Reshaping a minibinder against glycine reductase

The starting design is an 87-residue minibinder that rests its third and fourth helices against glycine reductase from Bacillota.

Target: MKESVKMFIVTNNSKIKESFPEKDVRLIDTSYIGVLEECRKYIHKGSKLLSHPLYGSVKPNETPYRTVIMAEGDGLDYQSVELIEDAINTASKFQNDKKTPNWIESVMDDFRVIDLDIMTNTISRIQYEY

Starting design: GREELISLIREAQYYLRLALESGDYEKYRSEIRDLAYRIREFSSPYNSIPYIASSQLTDDTEDQGFIRFNFSTGLTALNIALKKAEQ

Predicted complex (target, then binder):
């Protein structure tokens, strides 16, 4: 299970960066799908998914926030390509069916809190070195 | 109050775990929905986690994959709501 991998985190949730200042958190100001598209770019440059791009998420058309855990790699990981494409297609279907509401800030913050809690548990489960 | 919310969440989690473990979402869906609507009553503009959990659990989709997805994320949101209520 444990191996020496270089983990990084792609997220649009500032609470992730605040809670894990020692980790490689790549915070981007973008949409839910924008986070997934950024992950796709990393995959095509040789990185791979360490967390499922959809599981551990509130419905993609309700939450504005997504956090994905990745590993640096040295070659195209075909399984990651399949997962990220499925995730983008599924999230797009949710959002085409019903647009994300313009939530008030307190609700936005609750979504950030939920995402942080989910991902804190996921990070603990995924054991990394260095 | 607080004790009622905790009791409702734990009961909902019980049925959600049974549904997710068995894959028989329809068997438990009515009870989960009833509990979710009762949990929703504990929401406010400044604590929307019970509402968010309820929204996942009361979706009308007939797609089995989306039902599983909604139940799984709803269970996660309920865990967060439970931790908050027990503080």
């Amino acid at each position: 299970m444990k191996e020496s991998v270089k983990m990084f985190i792609v997220t649009n949730n500032s609470k992730i960066k605040e809670s894990f200042p020692e980790k490689d958190v790549r915070l981007i100001d973008t949409s839910y799908i924008g986070v997934l598209e950024e992950c796709r770019k990393y995959i095509h440059k040789g990185s791979k998914l360490l967390s499922h791009p959809l599981y551990g998420s509130v419905k993609p058309n309700e939450t504005p926030y997504r956090t994905v855990i990745m590993a640096e790699g040295d070659g195209l990981d075909y399984q990651s390509v399949e997962l990220i494409e499925d995730a983008i297609n599924t999230a797009s279907k949710f959002q085409n069916d019903k647009k994300t509401p313009n939530w008030i800030e307190s609700v936005m913050d609750d979504f950030r809190v939920i995402d942080l809690d989910i991902m804190t548990n996921t990070i603990s489960r995924i054991q990394y070195e260095y | 109050g607080r004790e009622e919310l905790i009791s409702l969440i734990r009961e909902a989690q019980y049925y959600l775990r049974l549904a997710l473990e068995s894959g028989d979402y329809e068997k438990y869906r009515s009870e989960i929905r009833d509990l979710a609507y009762r949990i929703r009553e504990f929401s406010s503009p400044y604590n929307s986690i019970p509402y968010i959990a309820s929204s996942q659990l009361t979706d009308d989709t007939e797609d089995q994959g989306f039902i599983r997805f909604n139940f799984s994320t709803g269970l996660t949101a309920l865990n967060i709501a439970l931790k908050k209520a027990e503080q």

Binder helix 3 runs from the target's helical residues Asp110, Phe111 and Ile114 to a target loop carrying Val58, Lys59 and Glu62. Helix 4 lies along the same loop and reaches target Phe94, Asp117 and Ile118. All structures and binding effects here come from computation, not measurement. Each mutant is made from, and compared with, the best design so far.

1. What does Ser48→Asp do in helix 3? Predicted affinity decreases. Serine hydrogen-bonds to target Asp110 through both backbone and side chain, while the aspartate cannot be placed reliably. Repulsion between neighboring carboxylates is a plausible cause.

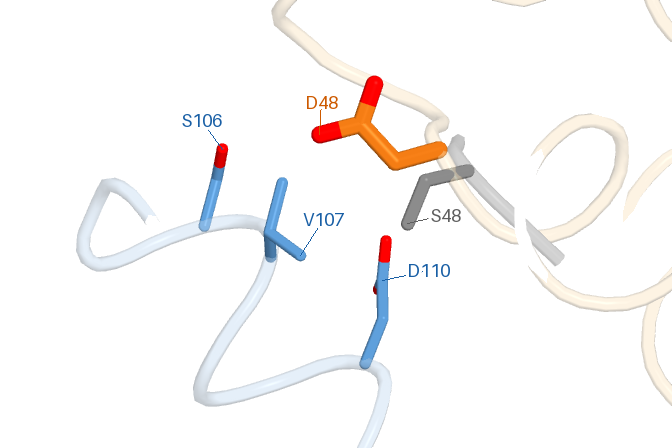
Ser48→Asp near target Ser106, Val107 and Asp110, with the old side chain gray, the new one orange and target residues blue. These views use one predicted model apiece and draw its polar contacts as dashes; the text counts only contacts that most of the models share.

2. How does Thr73→Val fare in helix 4? It is predicted to stabilize the complex, and is carried forward. Threonine touches target Ser57 and Val58; valine adds Gly56 and Ile118, while several contacts shift elsewhere. Exchanging a hydroxyl for a methyl probably suits these largely nonpolar surroundings.

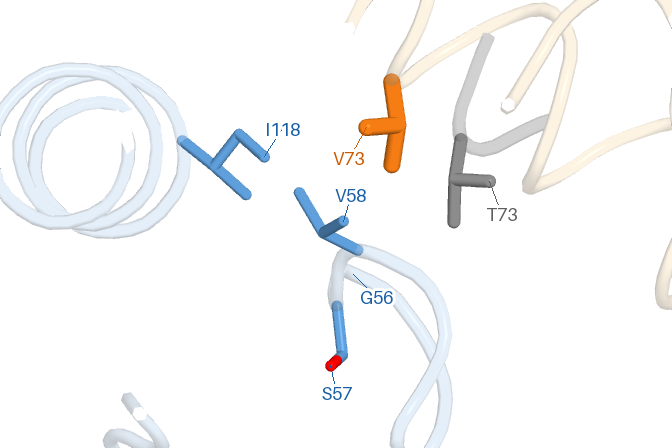
Thr73→Val with target Gly56, Ser57, Val58 and Ile118.

3. Farther along helix 4, what follows from Ile80→Tyr? Computed binding goes down. Isoleucine lies against target Val113, Ile114 and Asp117, but tyrosine retains only Val113. Binder Pro45 and Ser48 also lose backbone hydrogen bonds to the target, suggesting that the bulky ring pries this end of the interface apart.

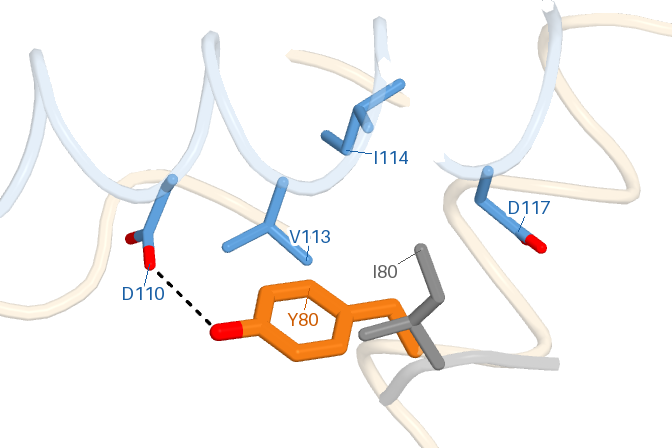
Ile80→Tyr beside target Val113, Ile114 and Asp117.

4. Does Ile49→Leu, an exchange of isomers in helix 3, matter? The mutant is a poorer predicted binder. Both side chains touch target Asp110 and Ile114, so the contacts do not explain the difference. Isoleucine's shape may simply fit more snugly.

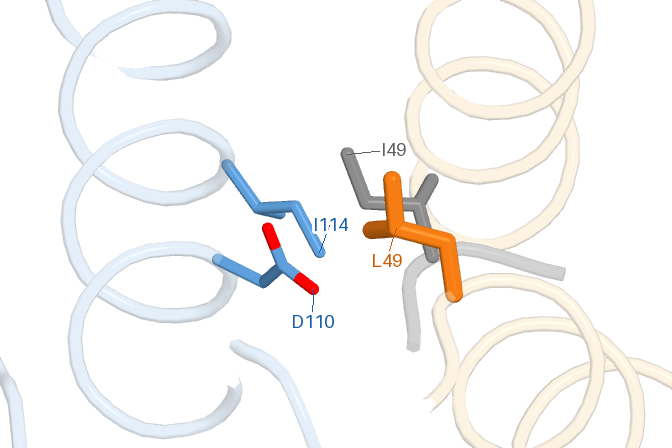
Ile49→Leu with target Asp110 and Ile114.

5. What happens when Ser48→His puts a ring on helix 3? Predicted affinity is about the same, and serine stays. Histidine gives up the side-chain hydrogen bond to target Asp110, keeps the backbone one and reaches target Trp103 and Phe111. The added packing may offset the lost bond.

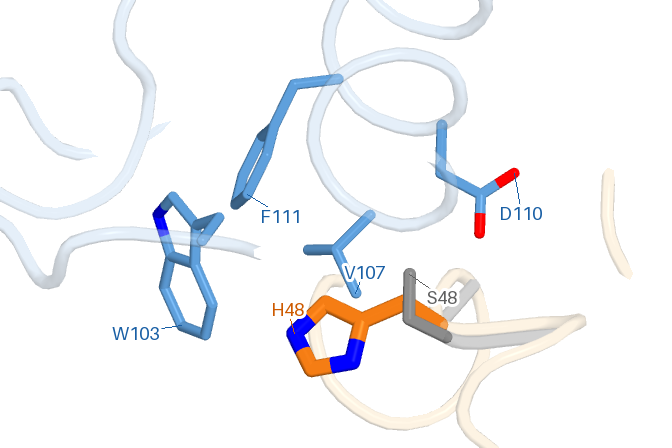
Ser48→His among target Trp103, Val107, Asp110 and Phe111.

6. What about Tyr46→Glu, in the loop before helix 3? This mutation is predicted to be helpful and is kept. Neither residue makes lasting contact with the target, so direct interactions offer no explanation. An effect on the binder's own loop or overall charge is possible.

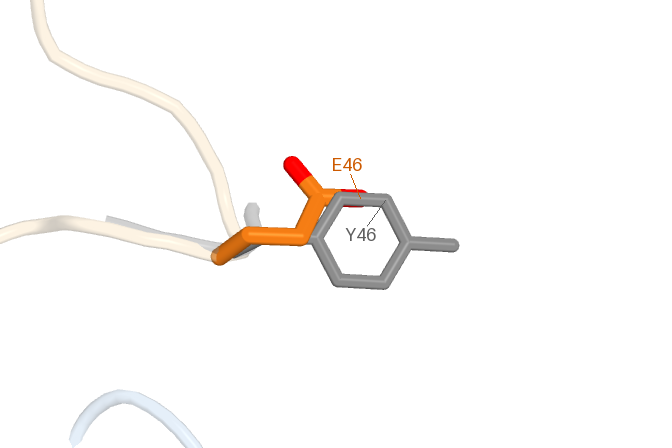
Tyr46→Glu, with no target residue near enough to show.

7. In the loop after helix 3, how does Asp59→Gln do? It is predicted to destabilize the complex. Binder Asp59 forms a salt bridge with target Lys59, which neutral glutamine merely touches. A new hydrogen bond from binder Tyr51 to target Glu62 apparently cannot make up for the lost charge pair.

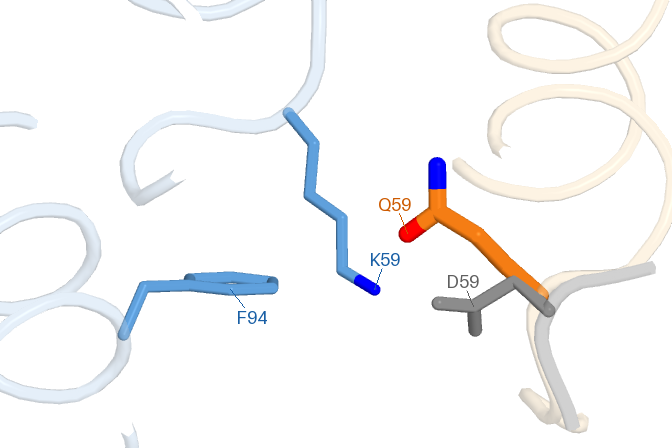
Asp59→Gln near target Lys59 and Phe94.

8. And a smaller residue in that loop, Asp59→Ser? Predicted affinity decreases. Serine only grazes target Lys59, and the salt bridge disappears. It probably lacks both the reach and the charge to hold the lysine.

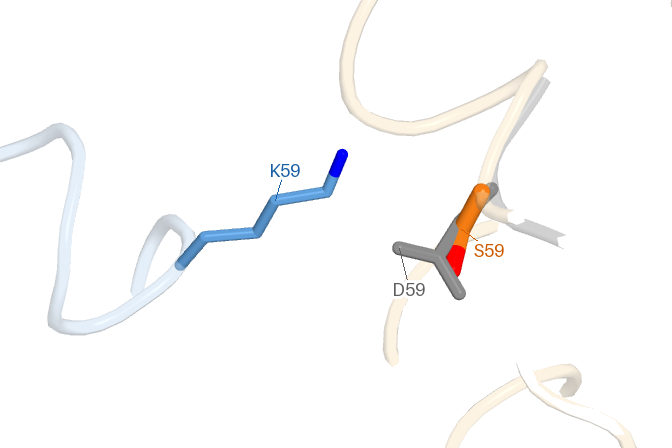
Asp59→Ser beside target Lys59.

9. Where does Gln56→Asp, in helix 3, leave the design? Computed binding goes down sharply. Like glutamine, aspartate touches target Val58 and Lys59 and hydrogen-bonds to the lysine's backbone. However, binder Ser55 loses hydrogen bonds to target Lys59 and Glu62. A shorter, negative side chain near Glu62 may unsettle this polar network.

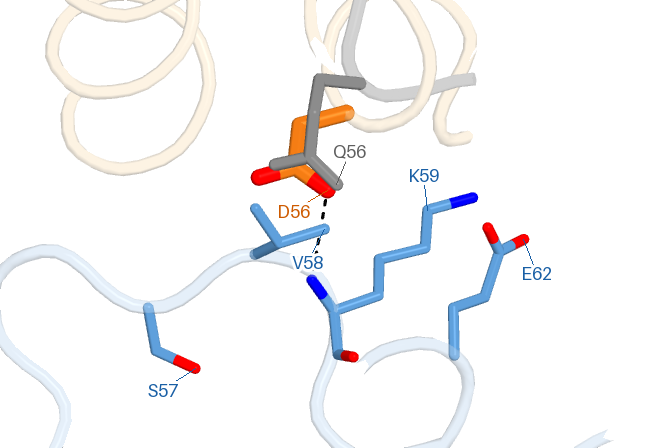
Gln56→Asp with target Ser57, Val58, Lys59 and Glu62.

10. What comes of Ser48→Phe in helix 3? Computed binding hardly moves, so serine remains. Phenylalanine reaches target Trp103 and preserves the backbone hydrogen bond to Asp110, but cannot make serine's side-chain bond. As with histidine, the trade seems roughly even.

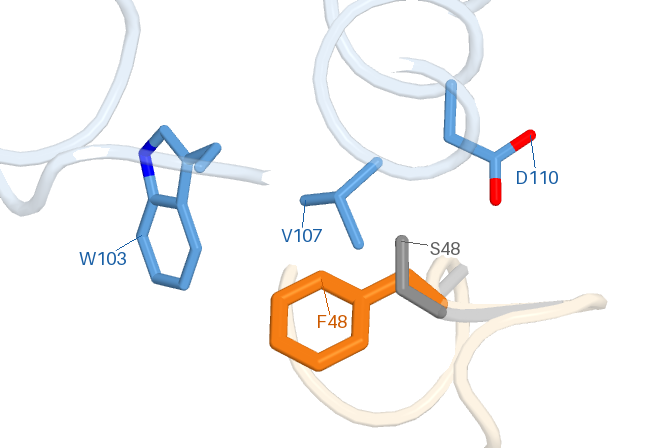
Ser48→Phe near target Trp103, Val107 and Asp110.

11. How does the loop after helix 3 respond to Asp59→Tyr? The mutation is predicted to be harmful. Tyrosine leans against target Lys59 and Phe94 but forms no salt bridge. An amide, a small alcohol and an aromatic ring all fall short here, which points to the negative charge as the useful feature.

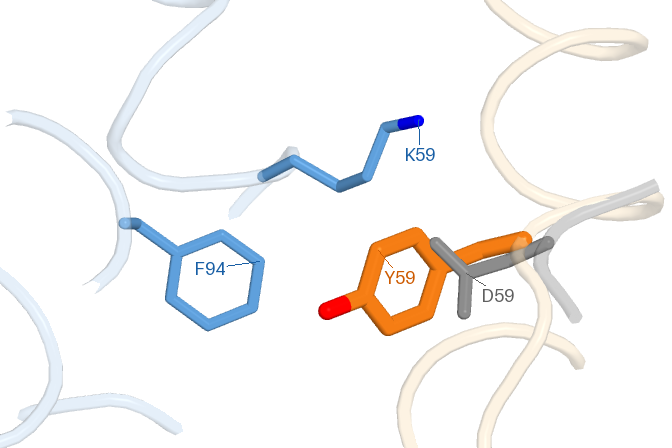
Asp59→Tyr with target Lys59 and Phe94.

12. What does a positive charge in helix 3, Tyr51→Arg, bring? Predicted affinity increases, making this the best design so far. Tyrosine only brushes target Trp103, whereas arginine rests against it and forms a salt bridge with target Glu62. Its length and charged tip probably suit this pairing of aromatic and acidic neighbors.

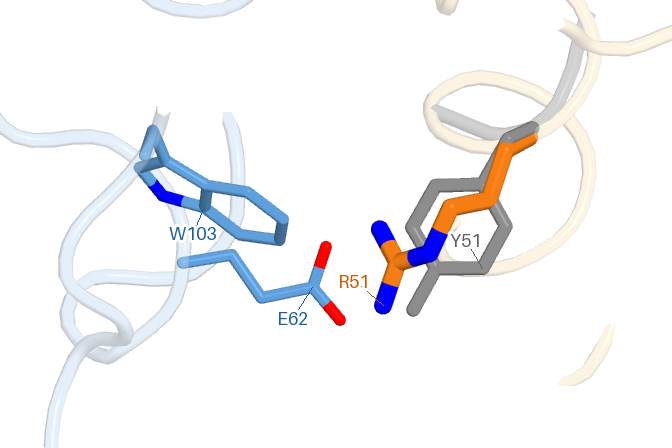
Tyr51→Arg beside target Glu62 and Trp103.

13. What is the effect of Ile49→Thr in helix 3? The result is a poorer predicted binder. Threonine still touches target Asp110 but loses Ile114. Although binder Lys84 gains a salt bridge to Asp110, the missing hydrophobic contact seems to matter more. Together with leucine, this suggests that both size and shape count.

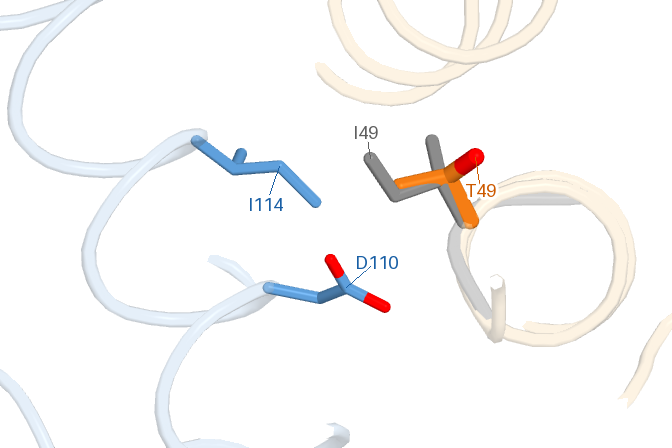
Ile49→Thr near target Asp110 and Ile114.

14. What if Gln56→Asn shortens this helix 3 side chain but keeps its amide? Computed binding goes down. Asparagine retains the hydrogen bond to the backbone of target Lys59 but no longer reaches Val58, and binder Ser55 loses its backbone bond to that lysine. Glutamine's extra methylene appears to provide useful reach.

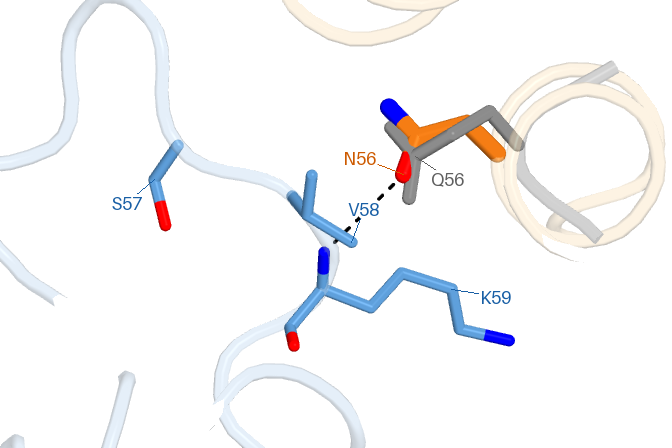
Gln56→Asn with target Ser57, Val58 and Lys59.

15. In helix 4, how does Phe69→Asn turn out? It gives a better predicted binder and is carried forward. By this stage phenylalanine contacts only target Tyr55. Asparagine preserves that contact and hydrogen-bonds to the backbone of target Gly56 and Ser57, while binder Gln56 regains its bond to target Glu62. The loop's backbone likely prefers a polar partner here.

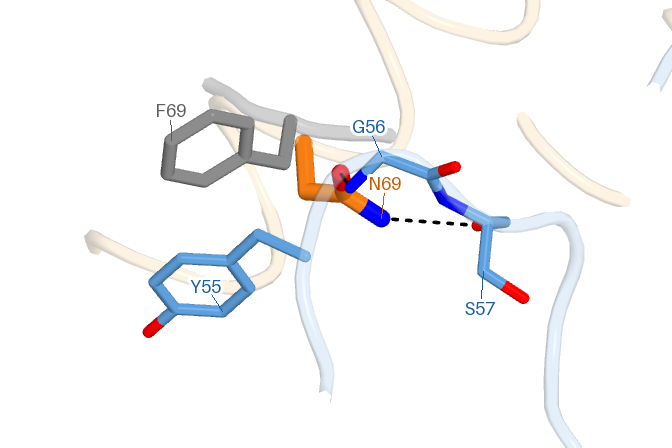
Phe69→Asn beside target Tyr55, Gly56 and Ser57.

16. What does the nonpolar mutation Gln56→Ile do to helix 3's fit? It is predicted to destabilize the complex greatly. Isoleucine touches target Val58 but cannot reproduce glutamine's hydrogen bonds to Glu62 and the Lys59 backbone. Binder Phe66 also loses target Leu54, Tyr55 and Phe94, so the disturbance seems to spread to helix 4.

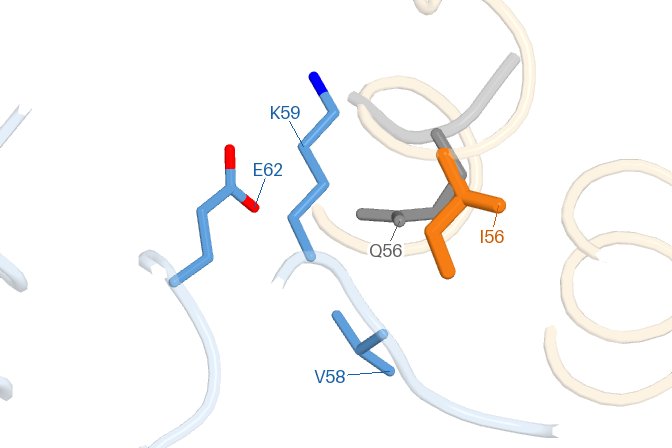
Gln56→Ile near target Val58, Lys59 and Glu62.

17. How about Ile52→Phe, one turn earlier in helix 3? Predicted affinity decreases steeply. Isoleucine nestles among target Val58, Phe111 and Ile114. Phenylalanine keeps Phe111 but trades the others for Trp103 and Val107, and binder Gln56 loses its bond to target Glu62. The ring is probably too large for the original niche.

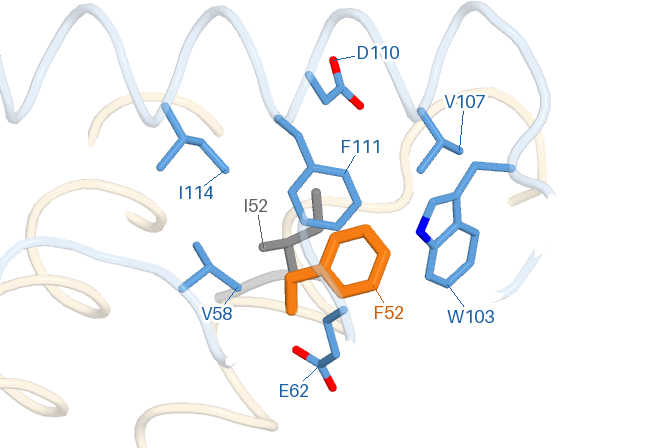
Ile52→Phe among target Val58, Trp103, Val107, Phe111 and Ile114.

18. What does Asn70→Glu contribute from helix 4? It is predicted to be harmful. Asparagine scarcely meets target Lys59; glutamate lies against it without forming a salt bridge. Binder Phe66 and Asn69 both lose contact with target Tyr55, hinting that the longer side chain disturbs the fit along the target loop.

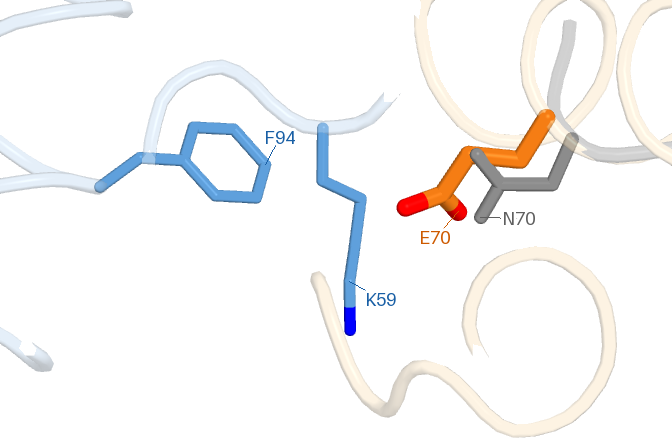
Asn70→Glu with target Lys59 and Phe94.

The best design overall is mutant 15, carrying Tyr46→Glu + Tyr51→Arg + Phe69→Asn + Thr73→Val. It is a far better predicted binder than the start, and its interface is modelled with confidence.

Final design: GREELISLIREAQYYLRLALESGDYEKYRSEIRDLAYRIREFSSPENSIPRIASSQLTDDTEDQGFIRNNFSVGLTALNIALKKAEQ

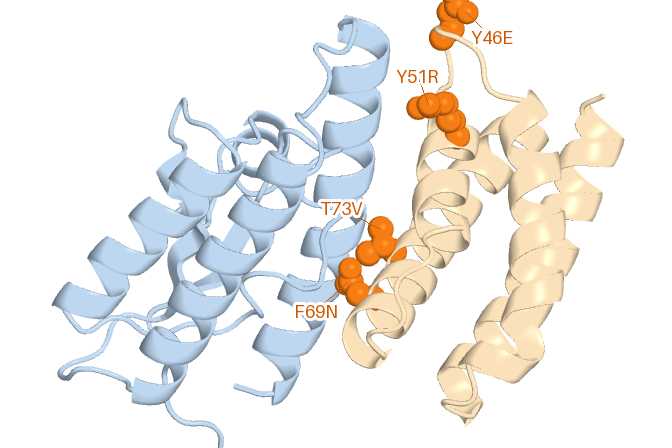
The final complex, with the target pale blue, the binder pale orange and side chains that differ from the start as orange spheres.

What does this target want from a binder? The predictions favor branched aliphatic side chains over its hydrophobic surface of Val58, Phe111, Ile114 and Ile118: isoleucine at binder positions 49, 52 and 80, and valine at 73. Binder Phe66, never varied, covers target Leu54, Tyr55, Thr90 and Phe94.

Along the target loop, they favor well-placed polar groups: binder Asn69 and Gln56 for its backbone, Ser55 and Gln56 for its Glu62, and Asp59 for its Lys59. Binder Glu46 and Arg51 are also preferred, although neither shows a steady contact in the final model, leaving the arginine's salt bridge uncertain. Binder position 48 accepts serine, histidine or phenylalanine.

The predictions argue against aspartate at binder position 48, leucine or threonine at 49, a neutral residue at 59, glutamate at 70 and tyrosine at 80. Above all, they favor keeping glutamine at 56 and avoiding an aromatic ring at 52.